# Questions for a Binder on TusC: Reading an Interface One Replacement at a Time

The target is the tRNA 2-thiouridine synthesizing protein C from Pseudoteredinibacter, a member of a family that takes part in the sulfur relay behind tRNA thiolation.

Target sequence: MSQPSPKNIALICHHSPYGSAKARELIDVALAAAAFDQNVSLIFMGAGVLQLKDGQDPSSIEQKNLGKLLSMLELYDIENIFALDSAIEQFGMKDGSLSAAAKVVDAQNIANWLQEQDICVSL

The site is a largely greasy surface. One side is helical: V29, L31, A32, A33, A35 and F36, with Y76 nearby. The other is built from strands: K7, I9 and L11, plus the tail I119, C120, V121, S122 and L123. Charge sits around the edges, with acidic E25, D28 and D37 and basic K7.

The binder is a 68-residue minibinder made of three helices.

Starting design: QSDESITELYKVILERAEETYKKISKDNPELRKEFKYYLDEAKKNLKIKDFKRALYAIVSLPSLLFYN

Structure prediction before any mutation:
């Protein structure tokens, strides 16, 4: 009996980690998809890039939340983490505060990546 | 981000979760029962397009596998 083939799934993360459960909900979807053998990529744009902000204070809530996110992504083998260059600039994150786990990409790279995906979802 | 794309995604996840359910050892009846419960809840809520409740059930499935 054959298993279904893995799908390539892109999740577009544009909600701030502050003031809304939607950022967490999309991450939960990504983790569930990966847990069930799908190939998941995360594309952070807009205020979503703030989820990847390195606070530099290891005891801060922001740093602890980022650490938990990165640990879960590593556990589920989610390696394709992209952040839109213009969003990084918009939120003042070109100073090195963006987590090293993310690859900075331009809009054309994102468009090309999304065209190769089986399913693209934003919440 | 249409309802069609979210529905397709959750169906893909649940298709694989159904295969996982078939492989859970019959020697672990509590895990089988709890996994089946959330699997059925996810399918039910997806059918009526209650994506929030479907998601709640869906995210419960991986945690059952990692904590057992």
């Amino acid at each position: 009996m054959s298993q279904p083939s893995p799908k390539n799934i892109a999740l577009i993360c544009h909600h701030s980690p502050y003031g809304s459960a939607k950022a967490r909900e999309l991450i939960d979807v990504a983790l569930a998809a990966a847990a069930f053998d799908q190939n998941v990529s995360l594309i952070f744009m807009g205020a979503g890039v703030l989820q990847l902000k390195d606070g530099q204070d290891p005891s801060s809530i922001e740093q602890k939340n980022l650490g938990k996110l990165l640990s879960m992504l590593e556990l589920y083998d989610i390696e394709n983490i992209f952040a839109l260059d213009s969003a990084i600039e918009q939120f003042g994150m070109k100073d090195g505060s963006l987590s090293a786990a993310a690859k900075v990409v331009d809009a054309q790279n994102i468009a090309n990546w999304l065209q190769e995906q089986d399913i693209c979802v934003s919440l | 981000q249409s309802d069609e794309s979210i529905t397709e995604l959750y169906k893909v996840i649940l298709e694989r979760a159904e295969e996982t359910y078939k492989k859970i050892s019959k020697d672990n009846p509590e895990l089988r029962k709890e996994f089946k419960y959330y699997l059925d809840e996810a399918k039910k809520n997806l059918k009526i397009k209650d994506f929030k409740r479907a998601l709640y059930a869906i995210v419960s499935l991986p945690s059952l596998l990692f904590y057992n």

In the starting model, helix 1 lies across both sides of the site. Its L9 touches the target's I9, V29 and V121, its I13 meets A33 and F36, and its R16 forms a salt bridge with D37. Helix 3 adds L55, V59, L61, P62, L65 and F66, and F35 reaches in from helix 2. Several of these residues converge on the target's F36.

No experiment stands behind what follows: the structures and the effects on binding are all model predictions. Each variant is compared with the parent, meaning the best design so far.

## L9A + V12R

Q: On helix 1, L9 packs against the target's I9, V29 and V121, while V12 touches K7 and Q38. What happens when alanine replaces the leucine and arginine replaces the valine?

A: Predicted binding is much weaker, and the parent stays. The model finds no reliable placement for this variant, so there are no new contacts to read. A likely reason is that alanine fills far less greasy space, while arginine brings positive charge towards the target's K7. The two effects cannot be separated here.

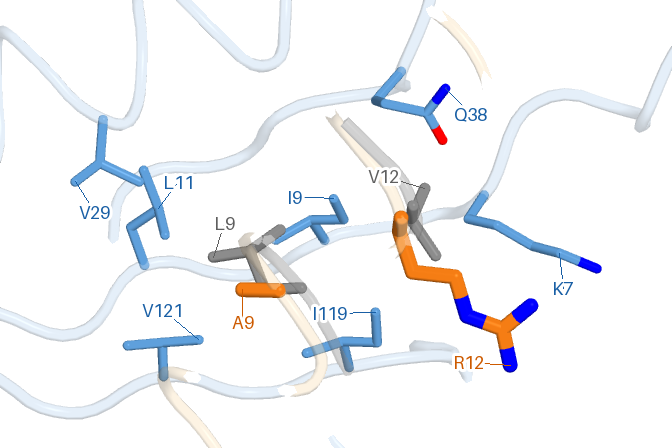
L9A and V12R, with the old side chains in gray, the new ones in orange and the target's K7, I9, L11, V29, Q38, I119 and V121 in blue. These views use one predicted model apiece and draw its polar contacts as dashes; a bond that most other predictions lack is treated as absent in the text.

## L9S + I58V

Q: L9 is replaced again, this time by serine, and I58 on helix 3, which just grazes the target's A32, becomes valine. How does the parent's grip on I9, V29 and V121 fare?

A: The variant has much weaker predicted binding, again without a trustworthy pose, and the parent is kept. Serine is small and polar, which probably suits this greasy pocket poorly. I58V is a milder change, but it is not tested alone.

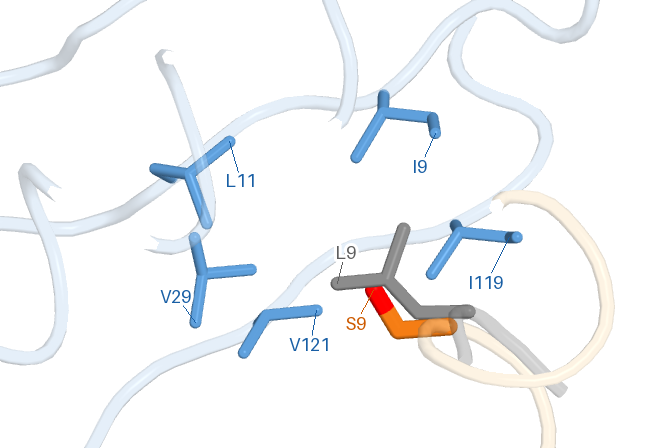
L9S beside the target's I9, L11, V29, I119 and V121.

## Y38N + F51L

Q: Y38 on helix 2 and F51 on helix 3 have no steady contact with the target. Can replacing them with asparagine and leucine matter to binding?

A: Yes: predicted binding is stronger, and this variant becomes the parent, carrying N38 and L51 forward. Neither new residue touches the target steadily. Elsewhere, the binder's P62 gains the target's Y76, while L55 loses V29. These small shifts do not explain the gain, nor do they show which replacement matters.

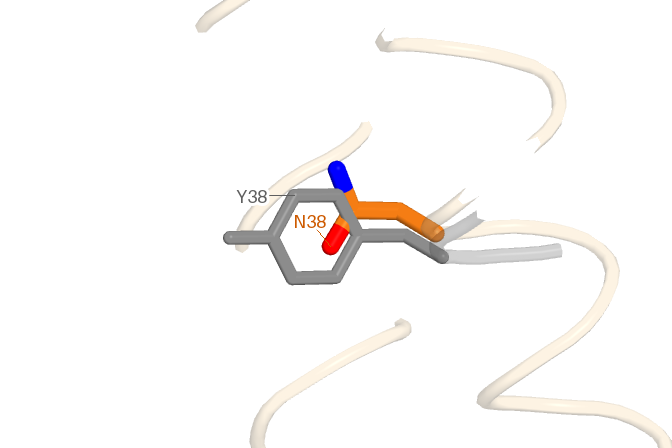
Y38N, with no target residue close enough to be drawn.

## S5A + V12T

Q: S5 lightly brushes the target's I119, C120 and V121, and V12 packs on K7 and Q38. What follows when S5 becomes alanine and V12 becomes threonine?

A: Predicted binding is about the same, so the parent stays. A5 keeps the same light touch, T12 still rests on K7 and Q38, and L55 regains V29. Threonine is close to valine in size, which may be why the contacts survive.

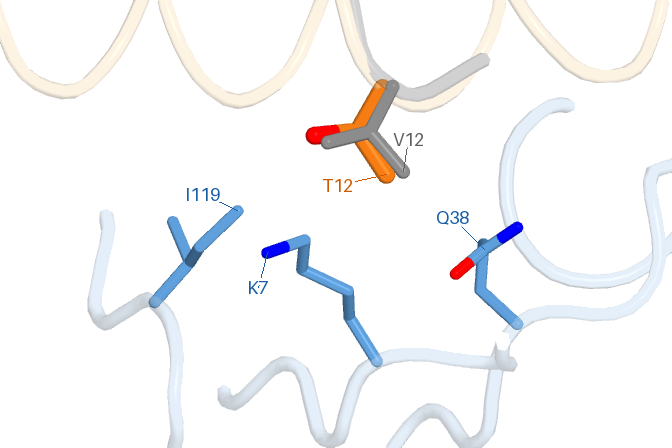
V12T beside the target's K7, Q38 and I119.

## L9G + I58V

Q: In the current parent, L9 reaches the target's I9, V29, I119 and V121, and I58 skims A32. What if glycine takes the place of L9 while valine replaces I58?

A: Much weaker predicted binding is the result, with no dependable pose, and the parent is unchanged. Glycine has no side chain to offer these greasy neighbours, a plausible cause. I58V is present here too, so its share remains open.

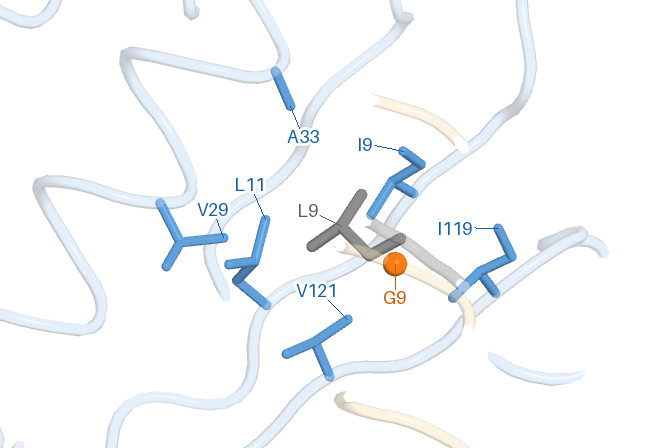
L9G beside the target's I9, L11, V29, A33, I119 and V121.

## S2N + R16K

Q: S2, near the start of helix 1, hovers by the target's S122. R16 packs on F36 and D37 and forms a salt bridge with D37. How do asparagine at 2 and lysine at 16 compare?

A: Predicted binding hardly changes, and the parent stays. N2 now hydrogen-bonds to the backbone of S122. K16 keeps the salt bridge and both packing contacts, as expected when one positive charge replaces another. L55 gains the target's V29 while L9 loses it.

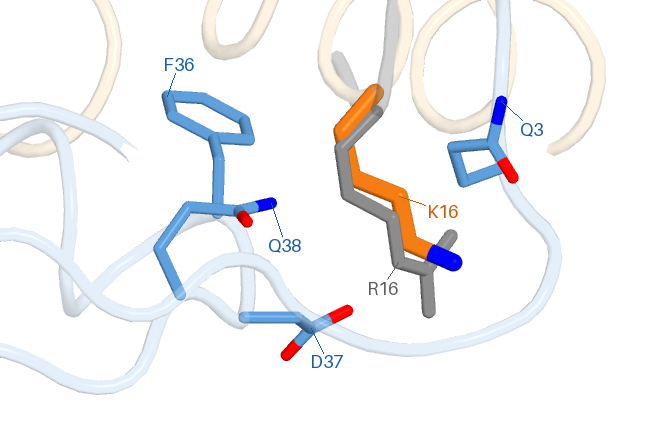
R16K beside the target's Q3, F36, D37 and Q38.

## E8N + I13V

Q: E8 packs on the target's I119, and I13 on A32, A33 and F36. What do asparagine at 8 and valine at 13 do to this stretch of helix 1?

A: Predicted binding is weaker, though not drastically, so the parent is retained. N8 has no steady contact with the target. V13 still meets A33 and F36 but drops A32, and L55 picks up V29. Both new side chains are shorter, which fits the lost contacts, but the pair does not reveal which loss counts more.

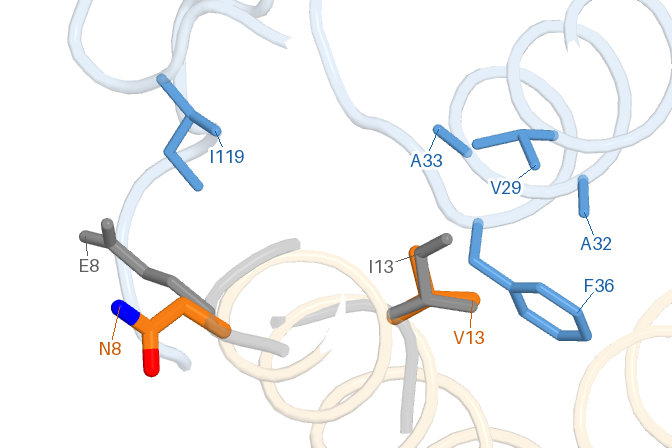
E8N and I13V beside the target's V29, A32, A33, F36 and I119.

## V12Q + L65F

Q: V12 lies against the target's K7 and Q38, and L65, on helix 3, against F36. Glutamine replaces the first and phenylalanine the second. Does the interface accommodate both?

A: It does not appear to: predicted binding is much weaker, no convincing pose emerges, and the parent remains. Both side chains are larger than those they replace, so crowding is a reasonable guess. Either one could be responsible.

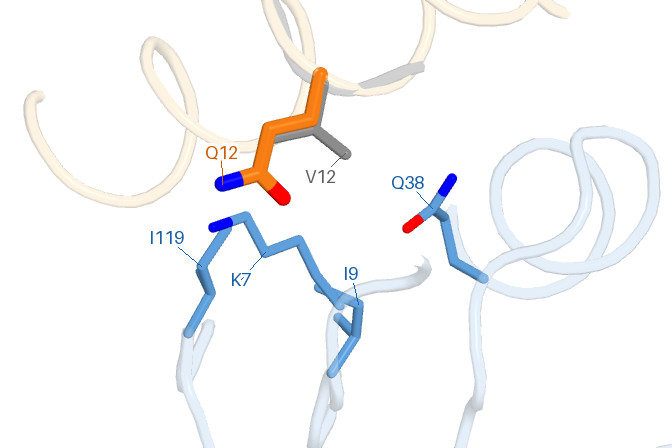
V12Q laid onto the parent's pose, with the target's K7, I9, Q38 and I119.

## I13Y + L61N

Q: I13 packs on the target's A32, A33 and F36, and L61 also packs on F36. What becomes of this shared greasy patch with tyrosine at 13 and asparagine at 61?

A: The variant loses its confident placement, predicted binding is much weaker, and the parent holds. Tyrosine is bulkier than isoleucine, and asparagine is polar where leucine was greasy. Either change could plausibly disturb the patch, and the pair leaves them tangled together.

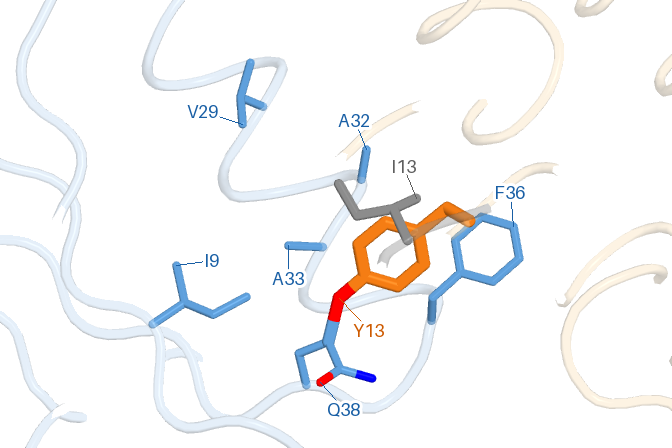
I13Y beside the target's I9, V29, A32, A33, F36 and Q38.

## L65K

Q: Here a single replacement stands alone. L65 packs on the target's F36; what does lysine do in its place?

A: Predicted binding is much weaker, and the parent stays. A pose does emerge, but K65 only skirts the target's L75 and Y76, and the binder's P62 loses A32, A35 and F36. R16 gains a hydrogen bond to the target's Q3, and L55 gains V29, yet neither offsets the damage. Charge placed where a greasy side chain met an aromatic ring is the likely trouble.

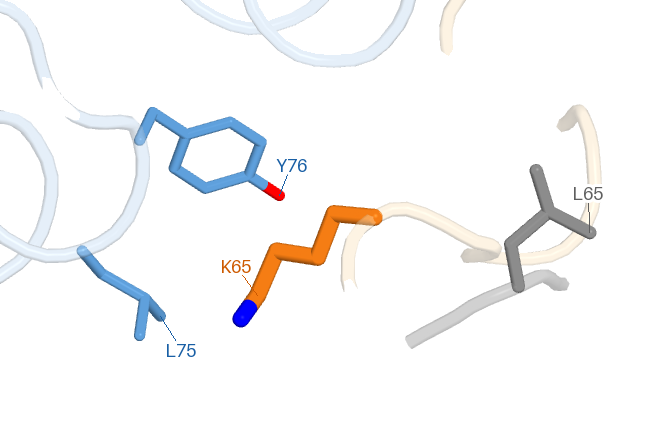
L65K, with the old binder laid onto the new pose and the target's L75 and Y76 drawn.

## F35M + L55A

Q: F35 on helix 2 packs on the target's F36, and L55 on helix 3 packs on E25. How much depends on them when methionine and alanine step in?

A: Surprisingly little: predicted binding is about the same, and the parent is kept. M35 has no steady contact with the target, and A55 merely grazes V29. The binder's L9 loses V29 and its T20 loses F36, while V59 gains V29. The contacts alone do not explain why so many losses cost so little.

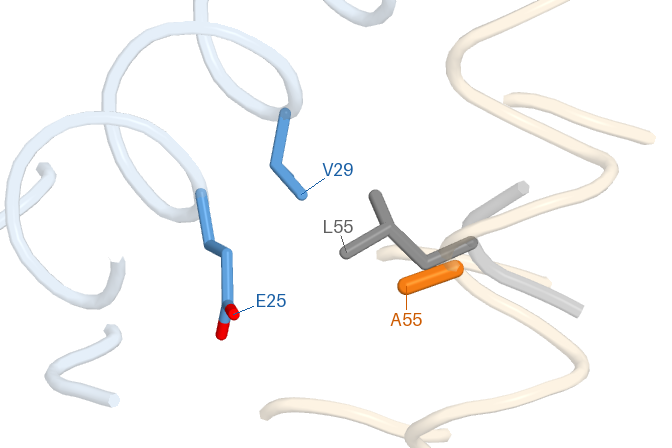
L55A beside the target's E25 and V29.

## F35V + L61W

Q: F35 and L61 both pack on the target's F36. What if valine replaces the phenylalanine and tryptophan replaces the leucine?

A: Predicted binding falls sharply, with no reliable pose, and the parent stands. Tryptophan is much larger than leucine and may not fit beside F36. F35V removes bulk at the same time, so the blame cannot be assigned.

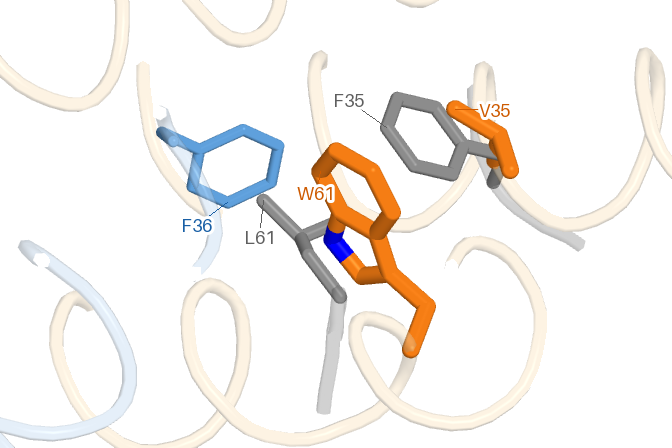
F35V and L61W beside the target's F36.

## E19S + L61M

Q: E19 on helix 1 comes faintly near the target's S2, while L61 packs on F36. What happens with serine at 19 and methionine at 61?

A: Predicted binding is much weaker, the model gives no trustworthy placement, and the parent is unchanged. This is harder to explain, since methionine is also greasy and E19 had little contact to lose. The contacts offer no clear reason.

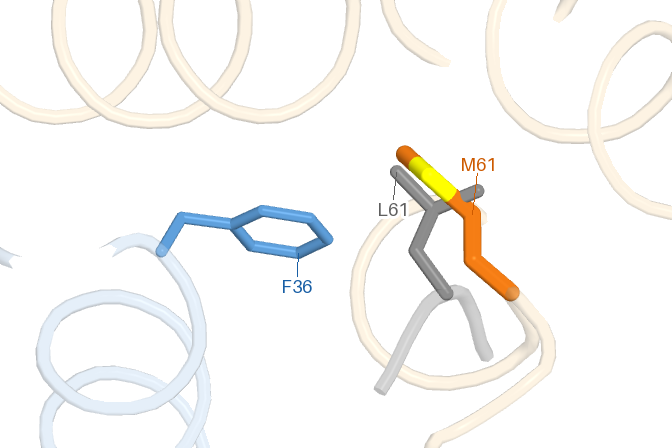
L61M laid onto the parent's pose, with the target's F36.

## A17K + P62Y

Q: A17 packs on the target's F36, and P62 on A32, A35, F36 and Y76. Can this area take a lysine at 17 and a tyrosine at 62?

A: Not according to the model: predicted binding is much weaker, no confident pose appears, and the parent stays. Both replacements put a far larger side chain into a packed area, and lysine adds charge. Crowding is a fair inference, though the two are not separated.

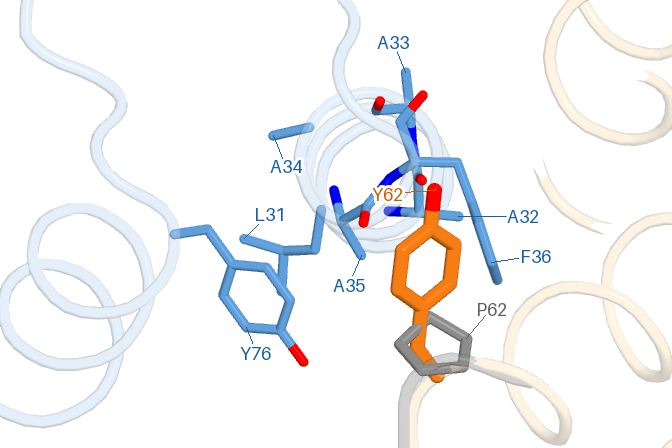
P62Y laid onto the parent's pose, with the target's L31, A32, A33, A34, A35, F36 and Y76.

## S2N + P62V

Q: S2N returns, now beside valine at 62. S2 hovers by the target's S122, and P62 packs on A32, A35, F36 and Y76. What does this pairing do?

A: Predicted binding is stronger, and the variant becomes the parent, carrying N2 and V62 forward. N2 packs on S122 and hydrogen-bonds to its backbone. V62 keeps A32 and A35 but gives up F36 and Y76. L55 gains V29, while L9 loses V29 and T20 loses F36. The added polar contact may help, but the pair does not show which replacement drives the gain.

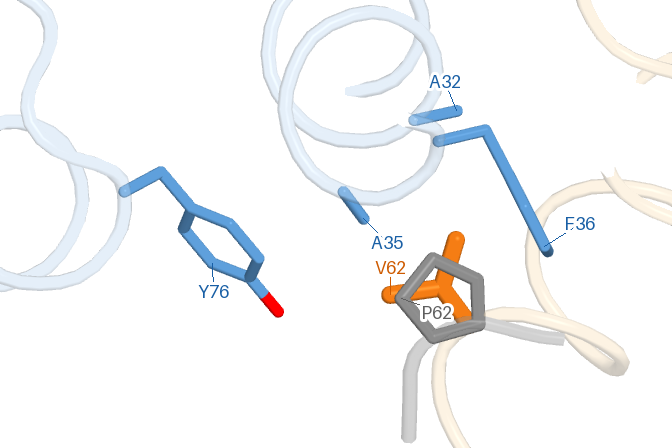
P62V beside the target's A32, A35, F36 and Y76.

## F35L + L65V

Q: F35 and L65 each pack on the target's F36. How do leucine at 35 and valine at 65, both smaller, serve in their place?

A: Predicted binding is weaker, and the parent stays. L35 has no steady contact with the target, and V65 just brushes F36. The binder's F66 swings from L75 and Y76 to A35 and F36, and E15 gains P4. Reduced greasy contact with F36 from positions 35 and 65 is the likely cost, shared in unknown proportion.

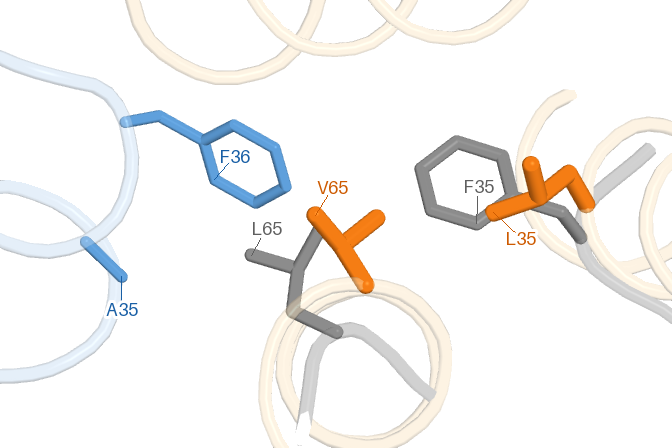
F35L and L65V beside the target's A35 and F36.

## F66H

Q: F66, near the end of helix 3, packs on the target's L75 and Y76. What does histidine do there by itself?

A: Predicted binding is about the same, and the parent is retained. H66 gives up the packing but forms a hydrogen bond to Y76. That polar contact may make up for the lost greasy one.

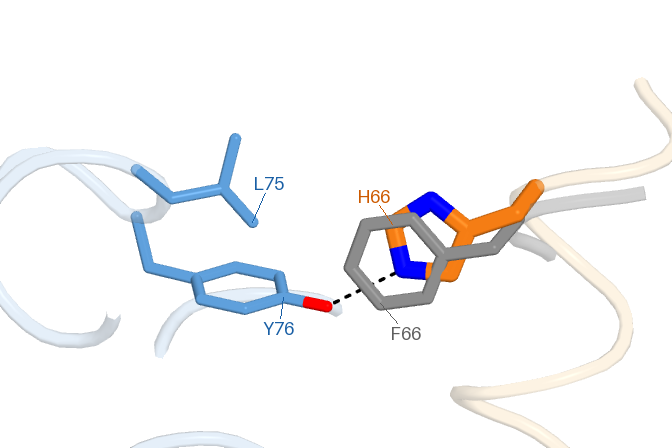
F66H beside the target's L75 and Y76.

## I6L

Q: I6 packs on the target's V121 and L123. Leucine has the same atoms in a different branching pattern; does the swap register?

A: It does: predicted binding is stronger, and L6 is carried forward in a new parent. L6 keeps V121 but loses L123, while the binder's S5 gains a hydrogen bond to the backbone of C120. That bond may account for the gain, since greasy contact at position 6 itself shrinks.

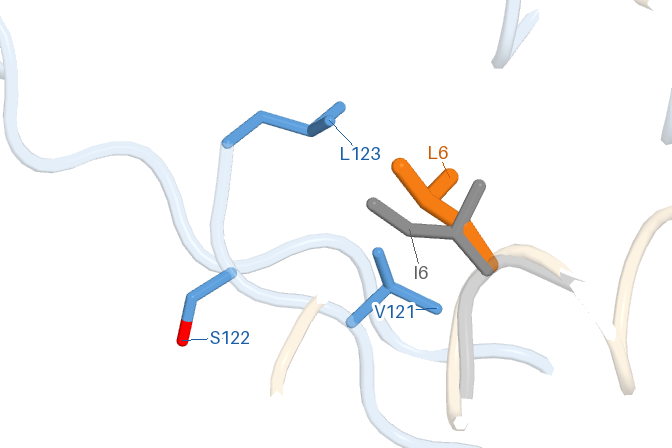
I6L beside the target's V121, S122 and L123.

## V12T

Q: Threonine returns at position 12, now alone and in the newest parent. V12 packs on the target's K7 and Q38; what changes?

A: Predicted binding stays about level, so the parent keeps its valine. T12 touches the same two residues. The similar size of the two side chains again fits the result.

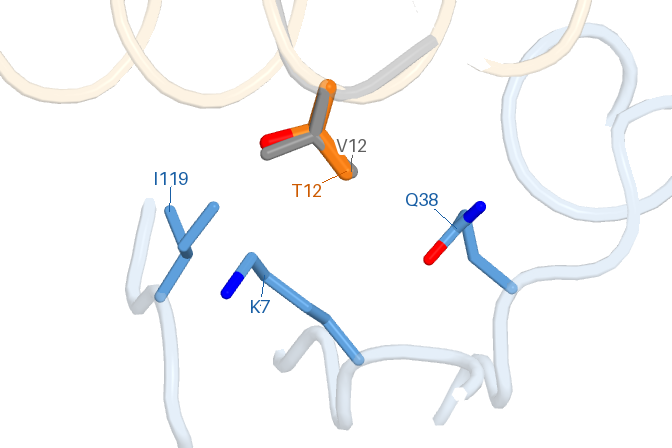
V12T beside the target's K7, Q38 and I119.

## The design that emerges

The best design overall is the parent from I6L. It carries S2N, I6L, Y38N, F51L and P62V, and its predicted binding is much stronger than that of the starting design.

Final design: QNDESLTELYKVILERAEETYKKISKDNPELRKEFKYNLDEAKKNLKIKDLKRALYAIVSLVSLLFYN

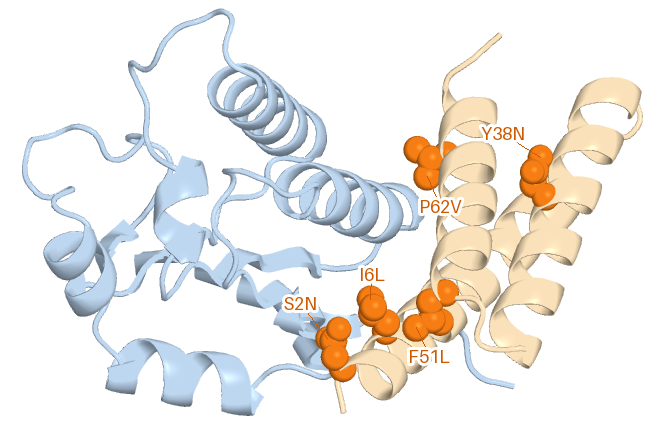
The whole final complex, with the target in pale blue, the binder in pale orange and the side chains that differ from the start as orange spheres.

## What this target wants from a binder

The predictions favor a greasy core ringed by a few well-placed polar contacts. In the final model, the binder's I13, A17, F35, L61, V62 and L65 all meet the target's F36, while L9 packs on I9 and V121.

Leucine looks best at 9: alanine, serine and glycine all accompany much weaker predicted binding, though always with a second replacement. Leucine also seems favored at 61, where asparagine, tryptophan and methionine do badly, again in pairs. At 65 the evidence is cleaner, because lysine alone is very costly; phenylalanine and valine there also come with losses, but in company. Isoleucine is the safer choice at 13, since both the valine and tyrosine pairs lose ground.

Other positions bend more. Threonine matches valine at 12, even when tested alone, while arginine and glutamine appear only in failing pairs. Histidine does as well as phenylalanine at 66. Methionine at 35 and alanine at 55 are tolerated together, although valine and leucine at 35 sit in weaker pairs.

At the edges, polarity has a place. A positive charge at 16 suits the target's D37, and lysine can stand in for arginine there. Asparagine at 2 can reach the backbone of S122, though its own contribution is unproven: it accompanies one neutral result and one gain. Leucine at 6 is favored on its own evidence. Y38N and F51L are a reminder that residues away from the target can matter too, for reasons the contacts do not reveal.

What the predictions advise against is charge at 65, a small side chain at 9, and, more tentatively, oversized side chains around the target's F36.